A nanobody against an MGMT family protein

The surface this nanobody covered at the outset consisted of a loop rich in aspartate and serine and, beside it, a helical face of mostly charged and polar side chains. That surface belonged to our target, an MGMT family protein from Gammaproteobacteria. Every structure and binding outcome here came from computational prediction rather than measurement.

The target sequence was: MDKPQKIISVVKLIPKGSVASYGQVADLAGLPRRARLVGKVLREADDSSLPWHRVLRANGTIAFEAQSEQGQHQTARLNQEGIVVVSNKVDLKKYQWQPSLTEILLQLNY

The starting nanobody was: EVQLVESGGGVVQPGGSLRLSCVASRITVSKKSMAWYRQTPGNQRDWLATIETDGEAFYADSVKGRFTVSRDNAKNTVYLQMNSLRPEDTALYYCRDYKGRYWGQGTLVTVSS

Folding the sequences together gives this model.
Amino acid sequence: MDKPQKIISVVKLIPKGSVASYGQVADLAGLPRRARLVGKVLREADDSSLPWHRVLRANGTIAFEAQSEQGQHQTARLNQEGIVVVSNKVDLKKYQWQPSLTEILLQLNY
Amino acid sequence: EVQLVESGGGVVQPGGSLRLSCVASRITVSKKSMAWYRQTPGNQRDWLATIETDGEAFYADSVKGRFTVSRDNAKNTVYLQMNSLRPEDTALYYCRDYKGRYWGQGTLVTVSS
Repeated sequence: MDKPQKIISVVKLIPKGSVASYGQVADLAGLPRRARLVGKVLREADDSSLPWHRVLRANGTIAFEAQSEQGQHQTARLNQEGIVVVSNKVDLKKYQWQPSLTEILLQLNY
Repeated sequence: EVQLVESGGGVVQPGGSLRLSCVASRITVSKKSMAWYRQTPGNQRDWLATIETDGEAFYADSVKGRFTVSRDNAKNTVYLQMNSLRPEDTALYYCRDYKGRYWGQGTLVTVSS
């Protein structure tokens, strides 16, 4: 499985109502320190079922400007899942995904 | 090549309603995230709404509660129902595959007394 597919597989596991950071996705995909690659892969993916909106910066900030098309769209998708966005930021203490390592290894076929 | 034909625009009084249509060719609207945008002179196009392949819809704050996006898969058509129209809704309206690059000519909506 190539690097983009590993990233996509991890992002698809983020449950509704939870979020993850770009770095967290990279780590779970077995690609430590490749957070920028996660952003590139999500931007280029052509899969409408991919929950790209659940991926944020490490401090919980949406990576797009709040007034931009992408920022408004991501905020709308997060709000519709019950995830509160305030000043372009999500409270990671409340919403950050905490997967078990065993579950990740089984679902990703490592 | 992808073709998008918007229609249904016109002149309407404040508080009125219009339904816009977007007929697509060379893409299947049920298999794409389809979106509506609008543009006023001298400004960038603003995102308004997206309908996903599973039918779930998302709206910009400026139109939420007043606009509804829907589609008819048999006609390969996406709709934008616009209610409670305001003068600030006056714009050229476009649809698009959200991740696509093709724009149609748009359909003009004018909201005035």

Numbering ran sequentially along each chain, with no antibody scheme. The loop included target Asp46 and Ser48, and the helical face ran from Glu69 to Gln80. Each mutant carried one replacement in the binder and was compared with the parent sequence, meaning the best design up to that point.

We began with threonine 53 to valine in CDR2, where the threonine hydrogen-bonded to target Ser48. This mutant was predicted to bind no differently from the parent sequence. Valine rested against Ser48 instead, suggesting that the hydroxyl was dispensable. Threonine stayed.

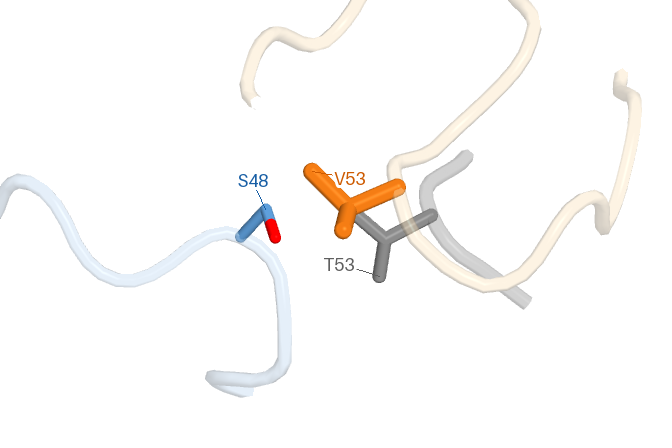
Threonine 53 to valine beside target Ser48, with the old side chain gray, the new one orange and target residues blue, as in all the close-ups. These views use one predicted model apiece and draw its polar contacts as dashes; the text counts only contacts that most of the models share.

Next came serine 33 to glycine in CDR1, where the serine only grazed target Ser48. With glycine in the binder, predicted affinity rose. Glycine made no steady contact itself, but binder Tyr98 traded its hydrogen bond to target His73 for one to Trp52, and binder Glu52 packed against target Arg77. Removing the side chain may have let its neighbors settle. This became the parent sequence.

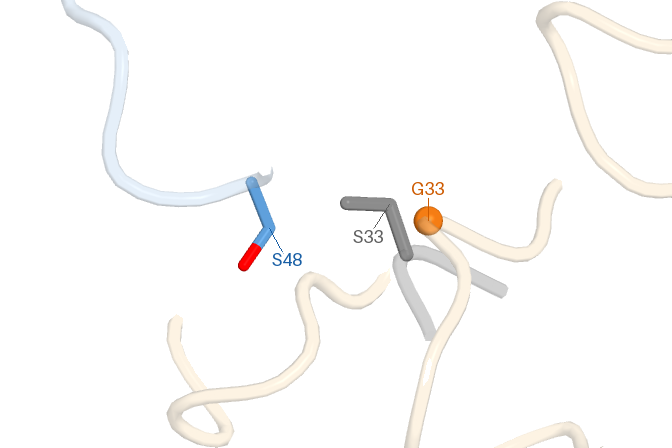
Serine 33 to glycine, with target Ser48.

In alanine 57 to serine, the original CDR2 residue reached target Gln80 through a backbone hydrogen bond. Our calculations indicated that the replacement was neutral toward complex formation. Serine kept the bond, as one might expect of a main-chain contact, and alanine was retained.

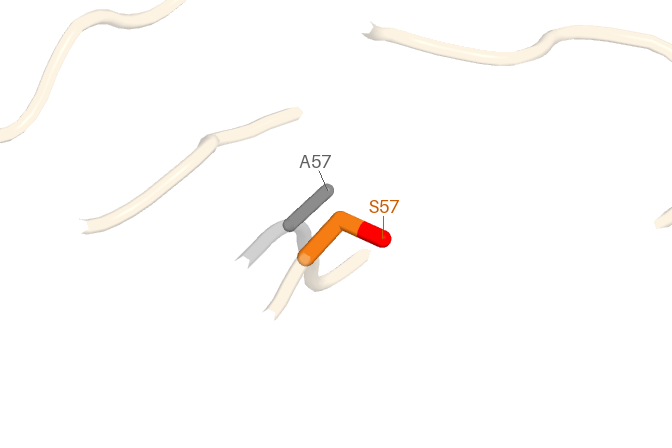
Alanine 57 to serine, with no target residue near enough to be drawn.

Lysine 99 to isoleucine altered a CDR3 residue that had hydrogen-bonded to the backbone of target Ala45. All told, this mutant was predicted to bind far more weakly, and it could not be placed reliably on the target. Isoleucine has neither lysine's reach nor its amino group, which may explain the loss. Lysine stayed.

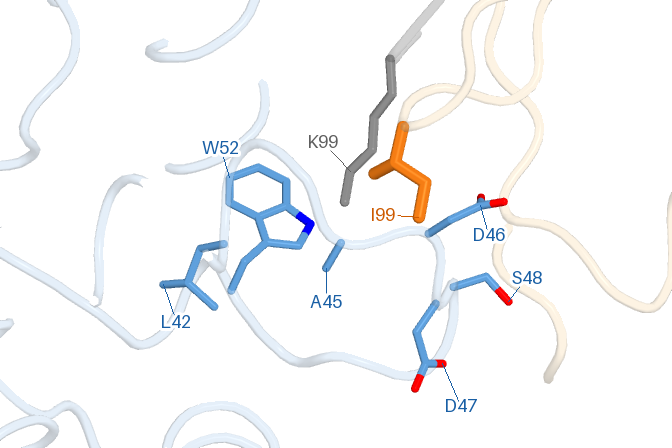
Lysine 99 to isoleucine, with target Leu42, Ala45, Asp46, Asp47, Ser48 and Trp52.

We then tried threonine 53 to serine. In the current parent sequence, the threonine only brushed target Ser48. Modelled binding remained comparable. Serine hydrogen-bonded to Ser48, but with valine also tolerated, the position seemed indifferent among these small side chains. We kept threonine.

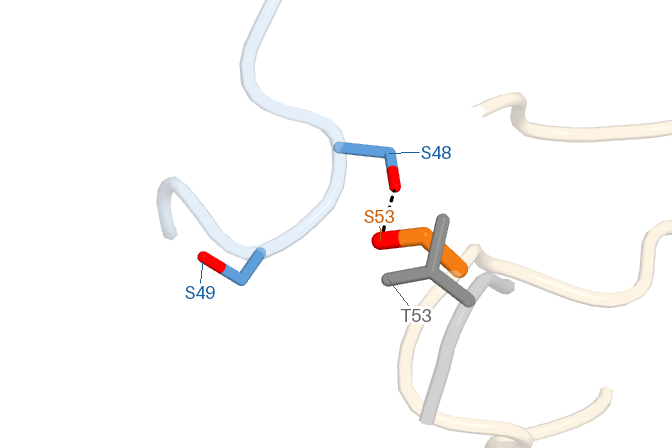
Threonine 53 to serine, with target Ser48 and Ser49.

Glutamate 52 to isoleucine replaced a CDR2 residue that lay against target Arg77 and formed a salt bridge with it. With isoleucine, the binder was predicted to hold the target much more firmly. The new side chain packed against target Ser48. Binder Thr53 gained a backbone hydrogen bond to that serine, and binder Tyr98 shifted its packing from target Trp52 and His73 to Asp46 and Ser48. An exposed salt bridge can be worth little once its partners have shed their water, and a compact, branched residue probably fitted the loop better. This mutant became the parent sequence.

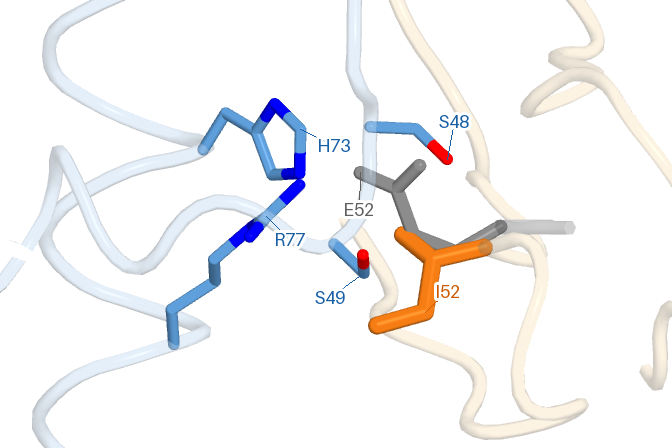
Glutamate 52 to isoleucine, with target Ser48, Ser49, His73 and Arg77.

Tyrosine 98 to aspartate concerned the CDR3 ring that now lay along target Asp46, Asp47 and Ser48 and hydrogen-bonded to Trp52. This mutant was a weaker predicted binder than the parent sequence. Aspartate made only glancing contact with target His73, and a backbone hydrogen bond from binder Gly33 to Ser48 disappeared. A short, negative side chain was probably a poor substitute for a broad ring beside an acidic loop. Tyrosine stayed.

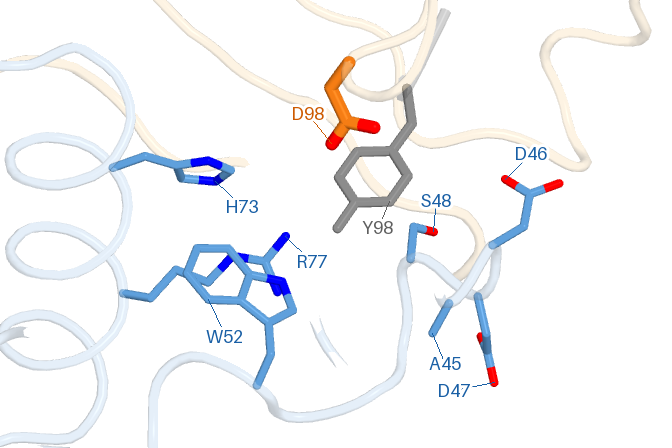
Tyrosine 98 to aspartate, with target Ala45 through Ser48, Trp52, His73 and Arg77.

Also in CDR3, arginine 96 to valine replaced the salt-bridge partner of target Glu69. With valine in place, computed affinity fell sharply, and no trustworthy arrangement of the complex emerged. The likely reason was that a short, neutral side chain could not pair with the glutamate. Arginine was retained.

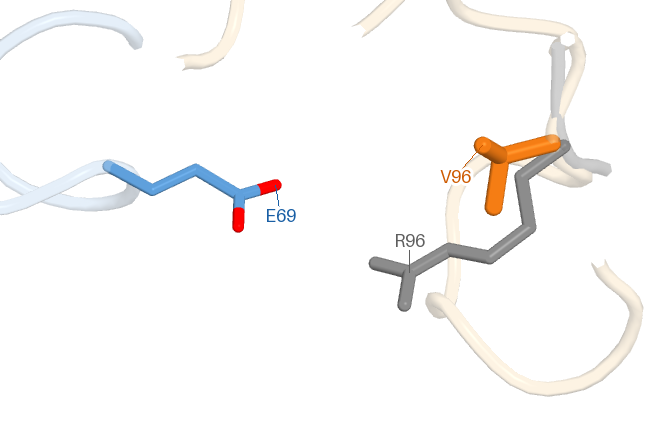
Arginine 96 to valine, laid onto the earlier design's pose, with target Glu69.

Back in CDR2, glutamate 56 to serine changed a residue that was then only lightly touching target Gln80. Our calculations indicated that this strongly disfavored complex formation. Serine had no steady contact, and binder Tyr98 lost its packing against target Asp46. Those modest changes did not explain so large an effect. Glutamate stayed.

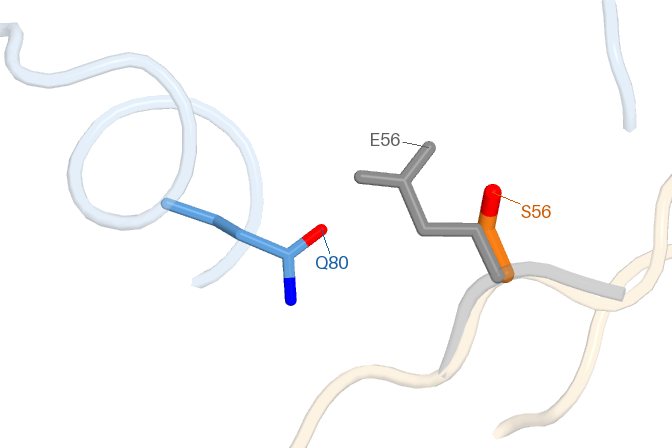
Glutamate 56 to serine, with target Gln80.

Then came tyrosine 98 to tryptophan, again at the ring that lined target Asp46 through Ser48 and hydrogen-bonded to Trp52. All told, this mutant was expected to bind more strongly. Tryptophan packed against target Ser48, Trp52 and His73, apparently broad enough to span the loop and the helical face. Binder Asp97 came close to target Asp46, but any repulsion seemed to be outweighed. Together with the aspartate result, this pointed to a preference for aromatic surface. Tryptophan entered the parent sequence.

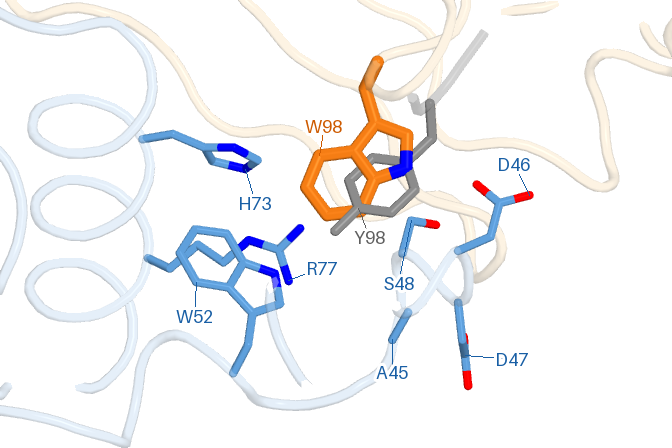
Tyrosine 98 to tryptophan, with target Ala45 through Ser48, Trp52, His73 and Arg77.

Phenylalanine 58 to tryptophan involved a CDR2 ring lying across target His73, Ala76, Arg77 and Gln80. Predicted binding deteriorated greatly. Tryptophan added a hydrogen bond to His73 but no longer packed against Gln80, and binder Lys99 lost a hydrogen bond it had been making to the backbone of target Arg43. The larger ring may have pushed the binder out of position. We kept phenylalanine.

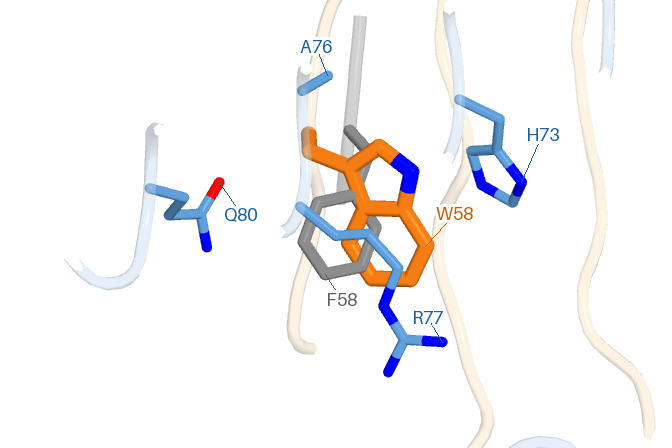
Phenylalanine 58 to tryptophan, with target His73, Ala76, Arg77 and Gln80.

Isoleucine 52 to glutamine replaced the side chain packed against target Ser48. With glutamine, the modelled binder held the target far less firmly. Glutamine only skimmed Ser48 and Arg77, while binder Trp47 lost its packing on target Glu69 and binder Phe58 its packing on His73. Since glutamine resembles the original glutamate but is uncharged, the trouble with both was probably their long, polar shape. Isoleucine stayed.

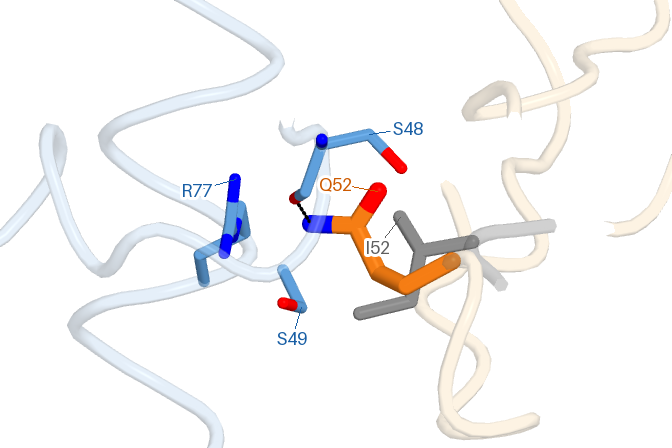
Isoleucine 52 to glutamine, with target Ser48, Ser49 and Arg77.

Isoleucine 52 to threonine started from the same contact with target Ser48. This mutant was no different from the parent sequence in predicted binding. Threonine preserved the packing, and binder Asp54 gained hydrogen bonding to target Ser49. Threonine and isoleucine both branch at the beta carbon, so that shape seemed to matter more than hydrophobicity. Isoleucine was retained.

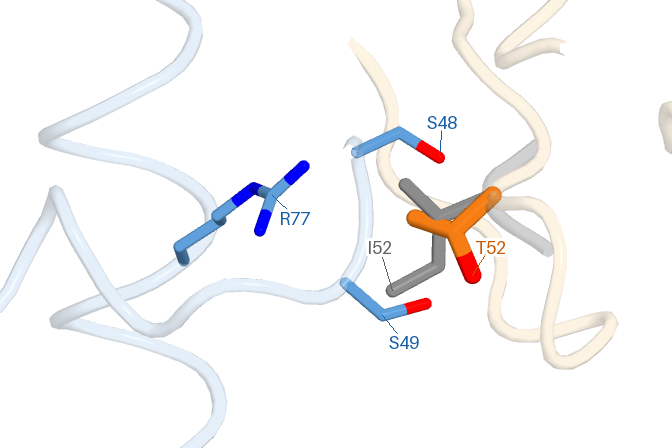
Isoleucine 52 to threonine, with target Ser48, Ser49 and Arg77.

Phenylalanine 58 to isoleucine returned to the ring covering target His73, Ala76, Arg77 and Gln80. With isoleucine there, predicted affinity fell. Like tryptophan, it kept its hold on His73, Ala76 and Arg77 but missed Gln80, suggesting that phenylalanine had the size and flatness to cover the whole patch. Phenylalanine stayed.

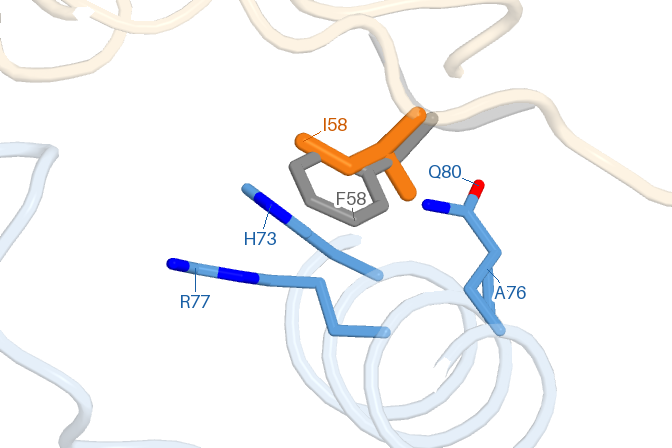
Phenylalanine 58 to isoleucine, with target His73, Ala76, Arg77 and Gln80.

Glycine 33 to serine restored the starting residue where glycine made only faint contact with target Ser48. Our calculations indicated that this heavily disfavored complex formation, and they gave no dependable placement of the binder. That agreed with the earlier result here, and perhaps Ile52 and Trp98 now left even less room for a side chain. We kept glycine.

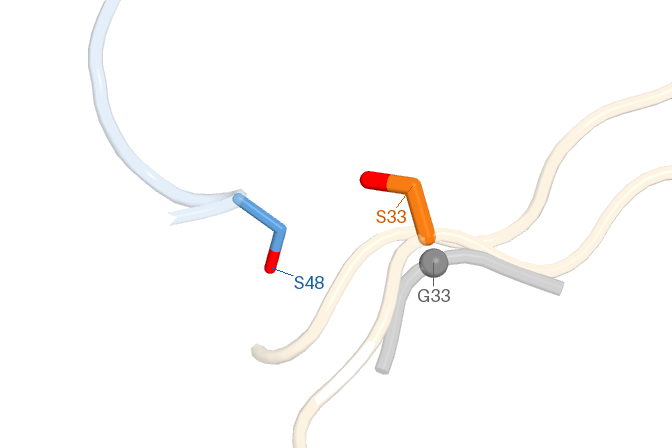
Glycine 33 to serine, with target Ser48.

In glutamate 56 to tyrosine, the glutamate was by now hydrogen-bonded to target Gln80. All told, this mutant was predicted to bind more weakly. Tyrosine scarcely met Gln80, and the backbone hydrogen bond from binder Ala57 to that residue was lost, although binder Asp54 gained one to target Ser49. Since serine had also fared poorly, glutamate's particular reach or charge may have helped secure this edge. Glutamate stayed.

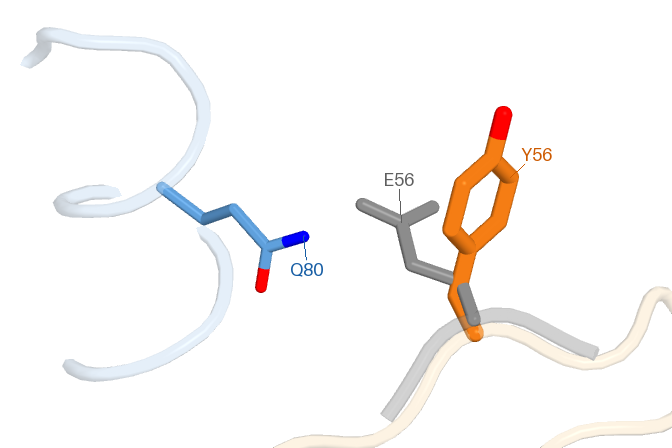
Glutamate 56 to tyrosine, with target Gln80.

The best design overall therefore carried serine 33 to glycine, glutamate 52 to isoleucine and tyrosine 98 to tryptophan. It was predicted to bind far better than the starting nanobody, with moderate confidence in the modelled interface.

Its sequence was: EVQLVESGGGVVQPGGSLRLSCVASRITVSKKGMAWYRQTPGNQRDWLATIITDGEAFYADSVKGRFTVSRDNAKNTVYLQMNSLRPEDTALYYCRDWKGRYWGQGTLVTVSS

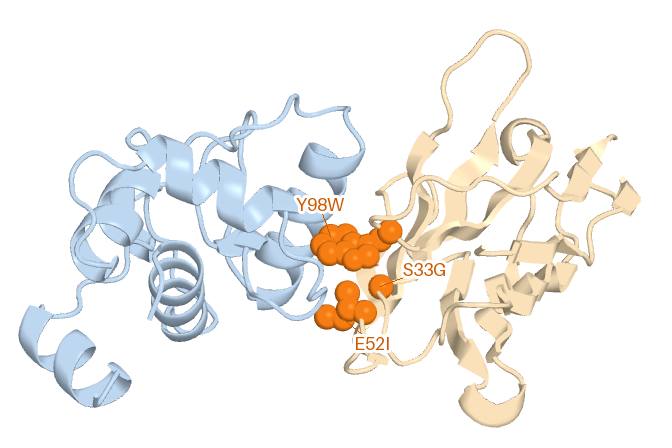
The whole final complex, with the target pale blue, the binder pale orange and the side chains that differ from the start shown as orange spheres.

So what did this target want from a binder? Along its loop, the predictions favored glycine at binder position 33, a beta-branched residue at 52 against target Ser48, and a large aromatic at 98, best of all tryptophan reaching target Trp52 and His73. On the helical face they favored binder Phe58 spanning target His73 to Gln80, Glu56 beside Gln80, and Arg96 paired with Glu69, while binder Lys99 bonded to the target backbone at Arg43. Binder Lys32, Tyr37, Trp47 and Thr50 also made contacts but went untested, and positions 53 and 57 tolerated the small replacements tried.

The predictions argued against serine at binder position 33, long polar residues at 52, aspartate at 98, and swapping the basic residues at 96 or 99 for branched hydrophobic ones. They also disfavored a bulkier or nonaromatic residue at 58, and serine or tyrosine at 56. Polar as this surface was, the predicted gains seemed to come from a closer fit, with the charged residues at 56, 96 and 99 left in place.